Nanobody substitutions against the MakABE regulator

The target is the alpha-pore-forming tripartite toxin MakABE regulator from Pseudomonas: MSSISALIVIDTDGALASGSAMDNAYLVDTKGYLGSWGEGTSTLNTVCQDGQVVIWSIAALNPNADVAITGFLGEMVSSGICRPSTNGPQGDQLWSGLVQSRQQFACFAYTVTLSVAGKSMSLNSSLKIA

The starting nanobody, numbered sequentially like the target: QVQLVESGGGLVQAGGSLRLSCAASGLGGIILASGWFRQAPGKEREFVAAILMNGITDYADSVKGRFTISRDNSKNTQYLQMNSLKPEDTAVYYCAAGVFHRGVPPEVFEYWGQGTQVTVSS

Computed backbone of the complex, before any changes:
């Protein structure tokens, strides 16, 4: 079973100053796809295949800043395409979900809920099944 | 200017080992991801391994269990330990990096080395 790791990178100073994680976030994945949330005009995509496991994690550019993933919402989750979960009491460590697209080659939107230095924020992204 | 320089390639017999190194210089930012790709003659370049800034690694299925990517941040150097080499691993190996620069839109694996030849004989 192959996996793909997606890392959310947060510029916490910018996110706290603006109140927007979306304008201060990057998505990096192990297959070399790197995008940014910025201009508010495009959705970051993680490209994967049906049957893959996607592993999400989060890091701050400032290593002293506290960031955590607190959950997943949206079409990807509600439709059952991928329902990320975490193991154990360190629920902000790694979140993983099996992709079950039922042979659809489509993009499925999702929202990642976050804690950024104790403040609740969110990001919109998508999972593209190729 | 960011430059990546590979070393450690060469000729090795099947079953042998090699360790590739990739030294980065001229960084004006934070490395978000480091990776290795390879290209055999007449084939498309393919993903081999990656390591993210938080230490998470990933590997192509064909090398999983045989290759290990690592990084020494104090030296801005990444490594690929290649064990149990097979003739099918013969290729030019390229290191790559995605670097965050404040104020510059990031690109996935924007920087690439020149490549180092690995040849595995039977």

Every structure and binding outcome here comes from prediction, and none has been measured.

The first variant makes F109->Y in the nanobody's CDR3 and comes out ahead of the starting design in the prediction. The phenylalanine has no lasting contact with the target, whereas the tyrosine hydrogen-bonds to the backbone of target T30 and rests against G32 in the same loop. The added hydroxyl presumably gives the ring a polar anchor. This becomes the incumbent, the design on which subsequent variants are built and against which they are judged.

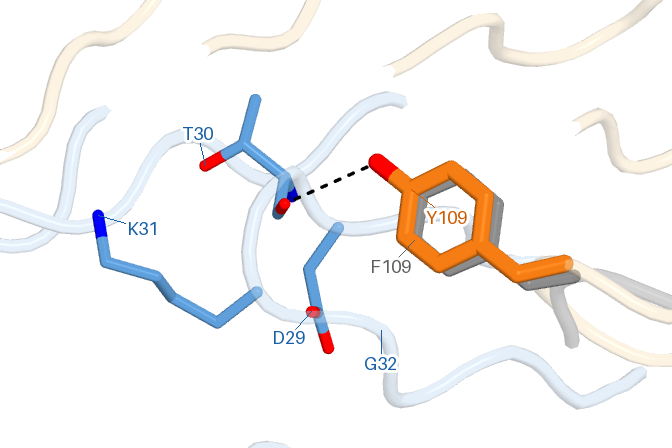
F109->Y beside target D29, T30, K31 and G32, with the old side chain gray, the new one orange and target residues blue. In every panel, a dashed line is a polar contact in that particular model; the text follows the consensus of the predictions, so the two can differ.

With L52->A and I56->Y in CDR2, the prediction is essentially unchanged. The leucine lies against target L7 and T30, while alanine only grazes L7. The tyrosine, however, settles against target I55, Q90 and L94, where isoleucine makes only glancing contacts. Nanobody N54 and D58 also gain hydrogen bonds, and some packing is lost elsewhere. Gains and losses may simply cancel, and the incumbent stays.

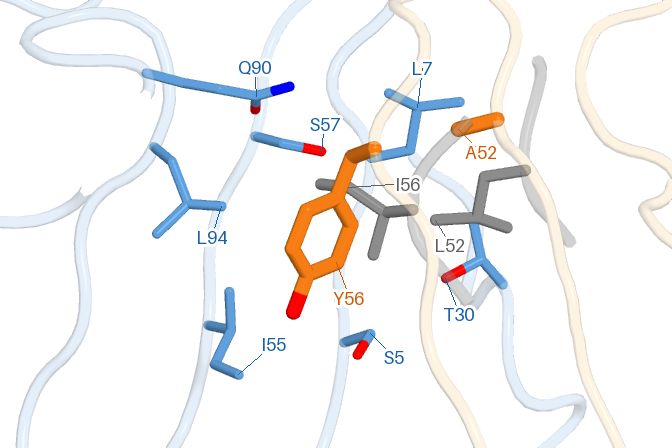
L52->A and I56->Y with target S5, L7, T30, I55, S57, Q90 and L94.

Pairing A33->I in CDR1 with E110->Q in CDR3 gives a variant that the calculation favors. Alanine scarcely reaches target V28, but the larger, branched isoleucine meets both V28 and T30. Position 110 has no persistent contact as either residue. Better hydrophobic filling at 33 is the visible explanation, though removing the glutamate's charge could also contribute. Both substitutions enter the incumbent.

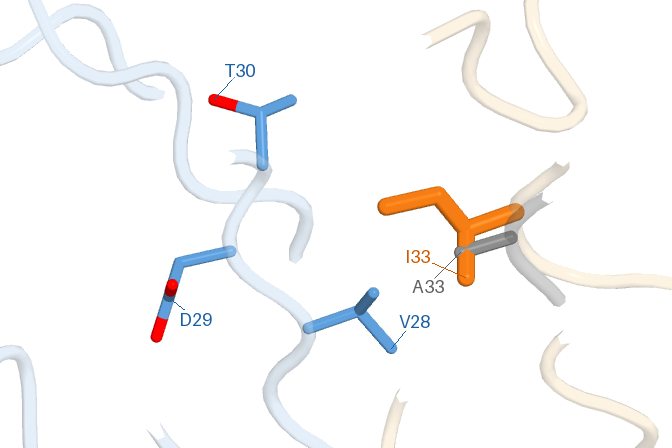
A33->I with target V28, D29 and T30.

The combination of L52->K in CDR2 with F100->Q and V108->P in CDR3 falls far behind in the prediction. No reliable bound arrangement emerges, so only the old contacts can guide us: L52 with target L7 and T30, F100 with target Y26 and L61, and V108 with target V28. Charged or polar groups probably suit the first two hydrophobic sites poorly, and proline may distort the loop, but the effects cannot be separated.

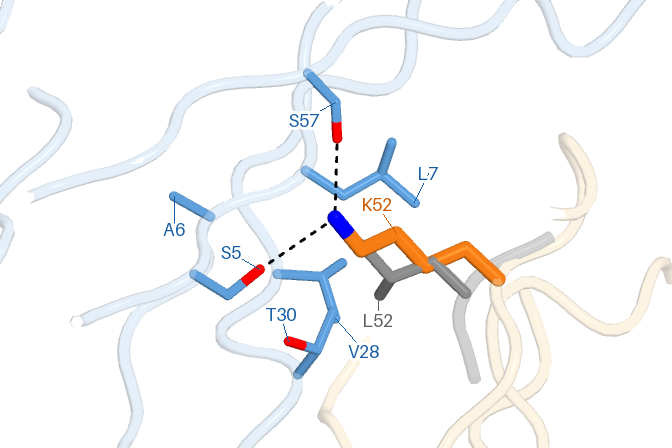
L52->K with target S5, A6, L7, V28, T30 and S57.

A variant carrying A50->G and M53->F in CDR2 and F100->V in CDR3 is expected to be a weaker binder. Glycine gives up the alanine's contact with target T30. Phenylalanine at 53 keeps target A59 and reaches L61, but leaves L7 and V9, which the flexible methionine covers. Valine at 100 retains target Y26 without L61, and the salt bridge from nanobody R102 to target D11 disappears. Thinner packing at several sites is a plausible cause.

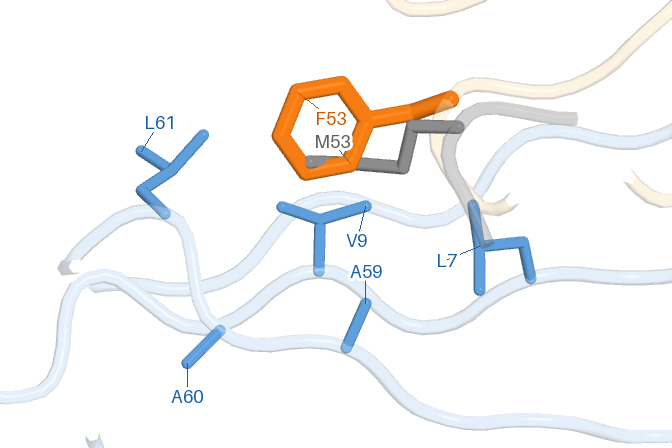
M53->F with target L7, V9, A59, A60 and L61.

P106->F together with Y109->L, both in CDR3, leaves the prediction about level. Position 106 exchanges target Y26 for V28. The leucine cannot make the tyrosine's hydrogen bond to the target T30 backbone and only brushes target Y33. That bond is evidently dispensable in this combination, perhaps because the new phenylalanine's hydrophobic contact compensates. The incumbent is retained.

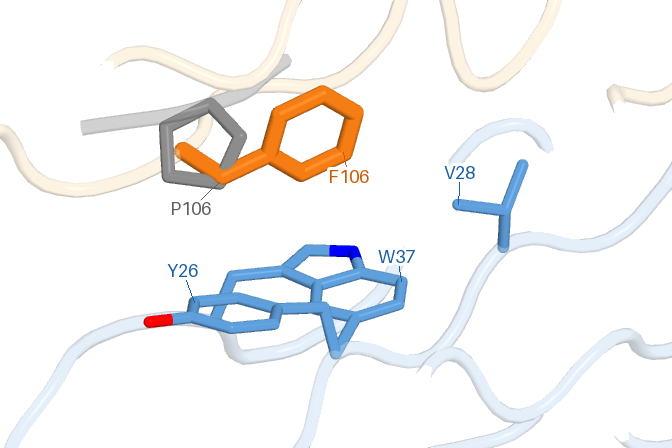
P106->F with target Y26, V28 and W37.

At the same positions, P106->R with Y109->F is disfavored by the calculation. The proline's contact with target Y26 gives way to a hydrogen bond between the backbones of residue 106 and target G35, which makes no use of the arginine's charge. Phenylalanine at 109 sits against target G32 but lacks the bond to T30, and nanobody I33 and F47 lose contacts with that target loop. This time, it seems, nothing adequately replaces the lost interactions.

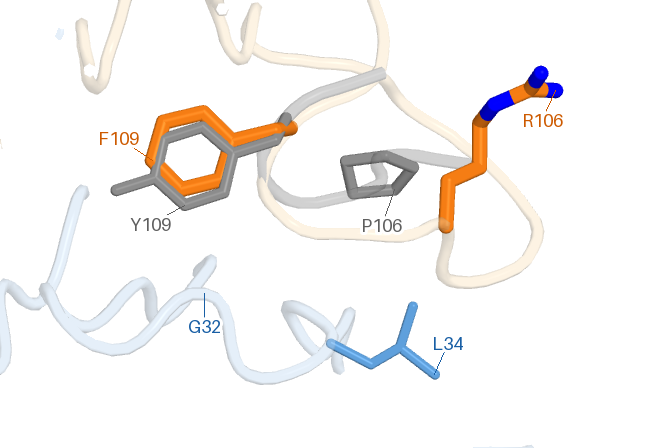
P106->R and Y109->F near target G32 and L34, with the old binder laid onto the new pose.

On its own, F100->L in CDR3 makes no appreciable difference to predicted binding. Leucine touches both target Y26 and L61, just as phenylalanine does, although nanobody I30 and M53 shed some contacts. The site appears to need a hydrophobic side chain that spans the two residues, with no requirement for an aromatic ring. F100 stays in the incumbent.

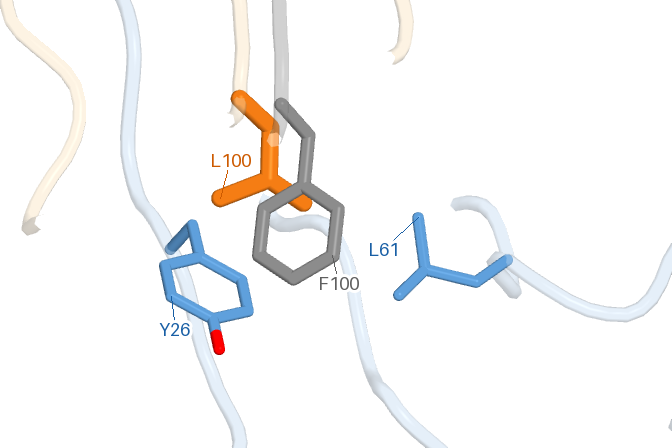
F100->L with target Y26 and L61.

Combining I30->L in CDR1, Y59->I in CDR2 and F100->I in CDR3 puts the variant behind in the prediction. Position 30 loosens its contact with target L61, and position 59 loses its faint touch on target K31. Isoleucine at 100, like valine before it, keeps target Y26 but misses L61, and the nanobody's R102 salt bridge again goes. Side chains branched close to the backbone may fit position 100 less well than leucine, though neither is tried alone.

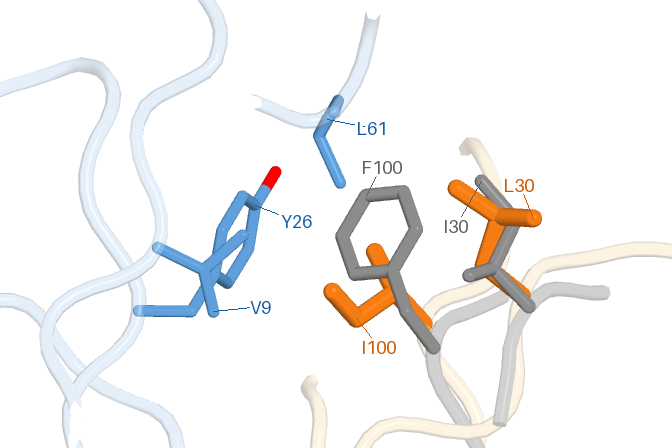
F100->I and I30->L with target V9, Y26 and L61.

D58->M in CDR2 with Y109->F in CDR3 is strongly disfavored by the calculation, which cannot place the nanobody with any certainty. In the incumbent, the aspartate lies against target T30, hydrogen-bonds to it and forms a salt bridge with K31. Methionine can reproduce neither polar interaction, and phenylalanine removes the bond to the T30 backbone too. Stripping both polar anchors from one target loop probably explains the collapse.

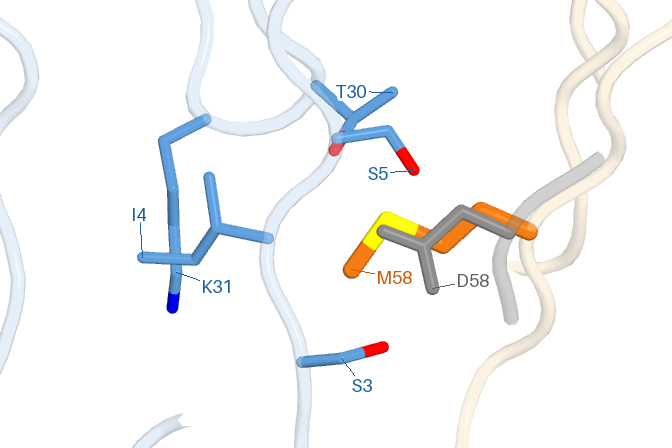
D58->M with target S3, I4, S5, T30 and K31.

The variant with I33->V in CDR1 and D58->Y in CDR2 is expected to be a much weaker binder. The nanobody docks differently: the tyrosine lies against target D11 and L61 and hydrogen-bonds to D13, far from the aspartate's partners, T30 and K31. Valine at 33 merely skims target L61, where isoleucine held V28 and T30. A bulky, neutral ring likely cannot fill the aspartate's role, and its new contacts belong to a less favorable arrangement.

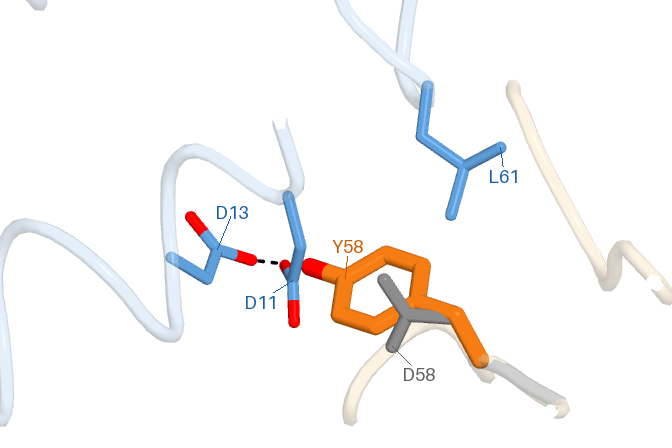
D58->Y with target D11, D13 and L61, with the old binder laid onto the new pose.

When D58->Y is joined instead by F100->V and R102->F in CDR3, the variant comes out behind in the prediction. The binding mode changes here too, with the tyrosine against target D11 and L61. Position 100 leaves target Y26 and L61 for marginal contacts around V28 to T30, and position 102 trades its salt bridge for a light touch on target T30. Every replacement of nanobody D58 has accompanied a lost or altered pose, suggesting that it fixes the orientation, although each came with other substitutions.

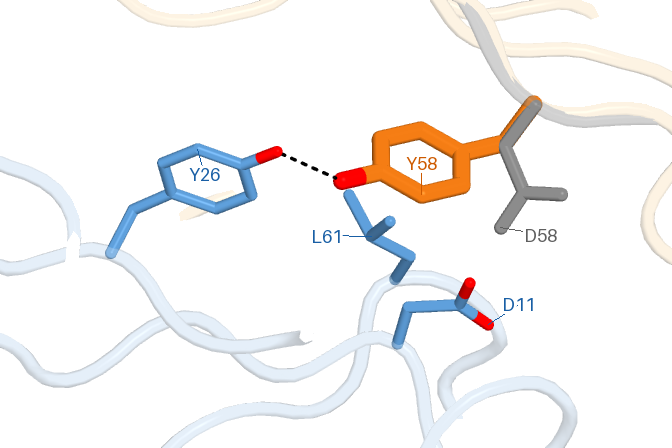
D58->Y with target D11, Y26 and L61, with the old binder laid onto the new pose.

The single substitution P105->L in CDR3 lands far behind in the prediction. Neither residue keeps a regular contact with the target, yet the nanobody shifts position. Direct contacts do not explain this result. Proline restricts backbone rotation, so it may be holding CDR3 in a shape that the rest of the interface depends on.

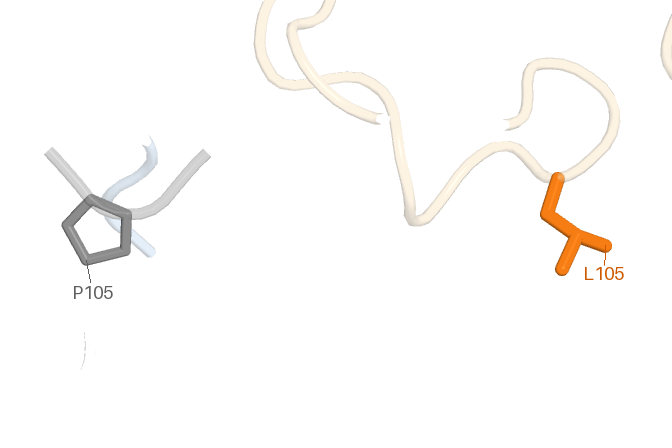
P105->L, with the old binder laid onto the new pose and no target residue near enough to draw.

Next door, P106->G is expected to weaken binding. The proline ring lies against target Y26, whereas glycine has only a fleeting contact with target W37. Both lost packing and added flexibility could matter. Since phenylalanine is tolerated here alongside Y109->L, and arginine and glycine both appear in disfavored variants, nonpolar bulk may be the common requirement.

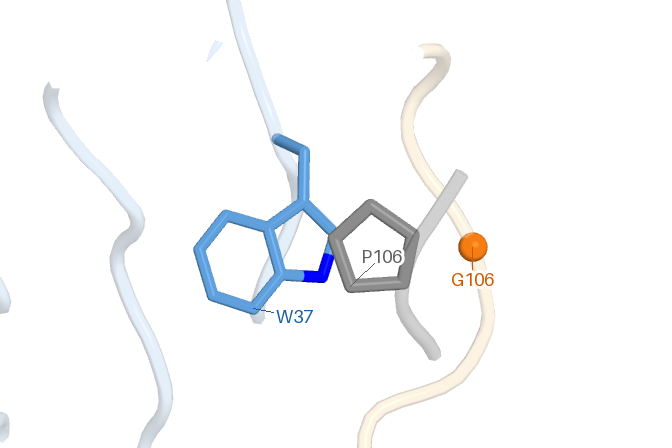
P106->G with target W37.

T57->S in CDR2 has no discernible effect on the prediction. The threonine is only just within reach of target S5, and serine makes no sustained contact. The lost methyl group apparently contributes little at this edge of the interface, and the incumbent keeps its threonine.

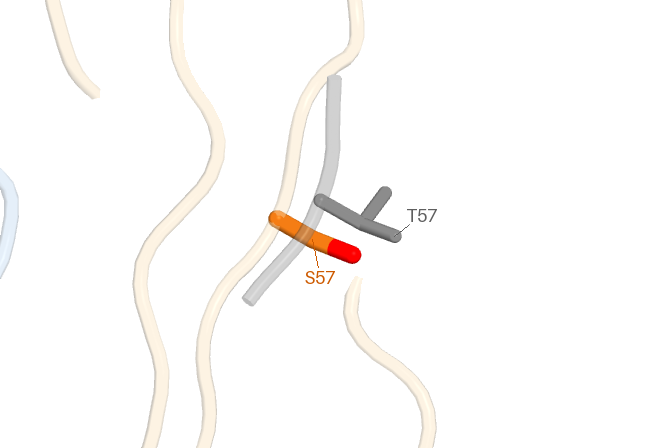
T57->S, with no target residue near enough to draw.

A variant combining L52->F in CDR2 with R102->S and V108->S in CDR3 is expected to be a stronger binder. Phenylalanine keeps the leucine's contacts with target L7 and T30 and extends over S5, A6 and V28, a broad surface that plausibly suits a flat ring. Serine at 108 exchanges packing against target V28 for a hydrogen bond to the D29 backbone, and nanobody N54 gains one to the target I58 backbone. Serine at 102 gives up the salt bridge to target D11, which is therefore not essential here. No substitution can be credited alone, and all three are carried forward.

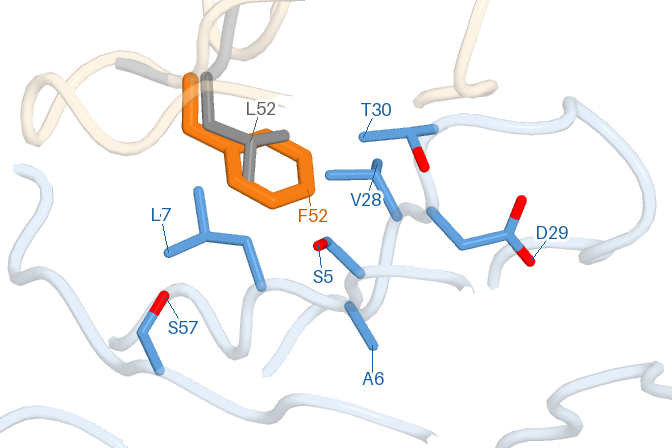
L52->F with target S5, A6, L7, V28, D29, T30 and S57.

This is the best design of the run. It carries A33->I, L52->F, R102->S, V108->S, F109->Y and E110->Q, and comes out far ahead of the start in the prediction, with a confidently modelled interface.

Its sequence is: QVQLVESGGGLVQAGGSLRLSCAASGLGGIILISGWFRQAPGKEREFVAAIFMNGITDYADSVKGRFTISRDNSKNTQYLQMNSLKPEDTAVYYCAAGVFHSGVPPESYQYWGQGTQVTVSS

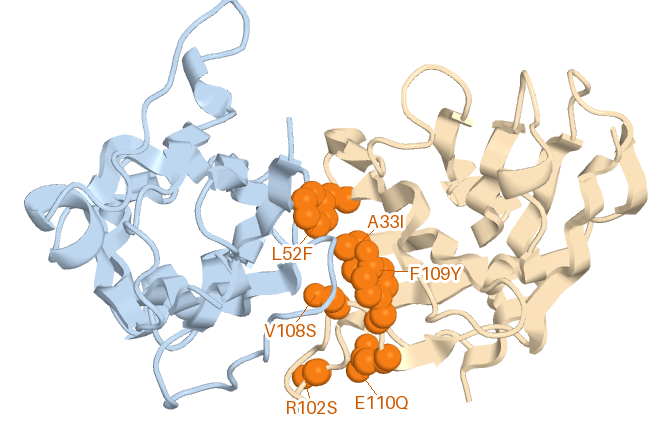
The whole final complex, with the target pale blue, the nanobody pale orange and side chains that differ from the start as orange spheres.

The predictions favor a binder that covers the target's exposed strands with hydrophobic side chains while making polar contacts around D29, T30 and K31. On the nanobody, that means aspartate at 58 for target T30 and K31, with tyrosine at 109 and serine at 108 bonding to the neighboring target backbone. The tyrosine is the only gain isolated by a single substitution, though it can be traded away in at least one combination. Nanobody I33, F47 and A50 add packing around target T30.

Over the strands, the favored design has phenylalanine at 52 across target S5 to L7 and V28, methionine at 53 against target V9 and A59, and asparagine at 54 bonding to target S57 and I58. Position 100 does best with phenylalanine or leucine spanning target Y26 and L61. Proline at 105 seems to support CDR3 and meets target W37 in the final model, while 106 appears to need nonpolar bulk. Positions 57 and 102 can accept serine.

The calculations argue against leucine at 105 and glycine at 106. From combined substitutions, and so less certainly, they also argue against replacing D58, placing a charge at 52, and putting polar or beta-branched residues at 100.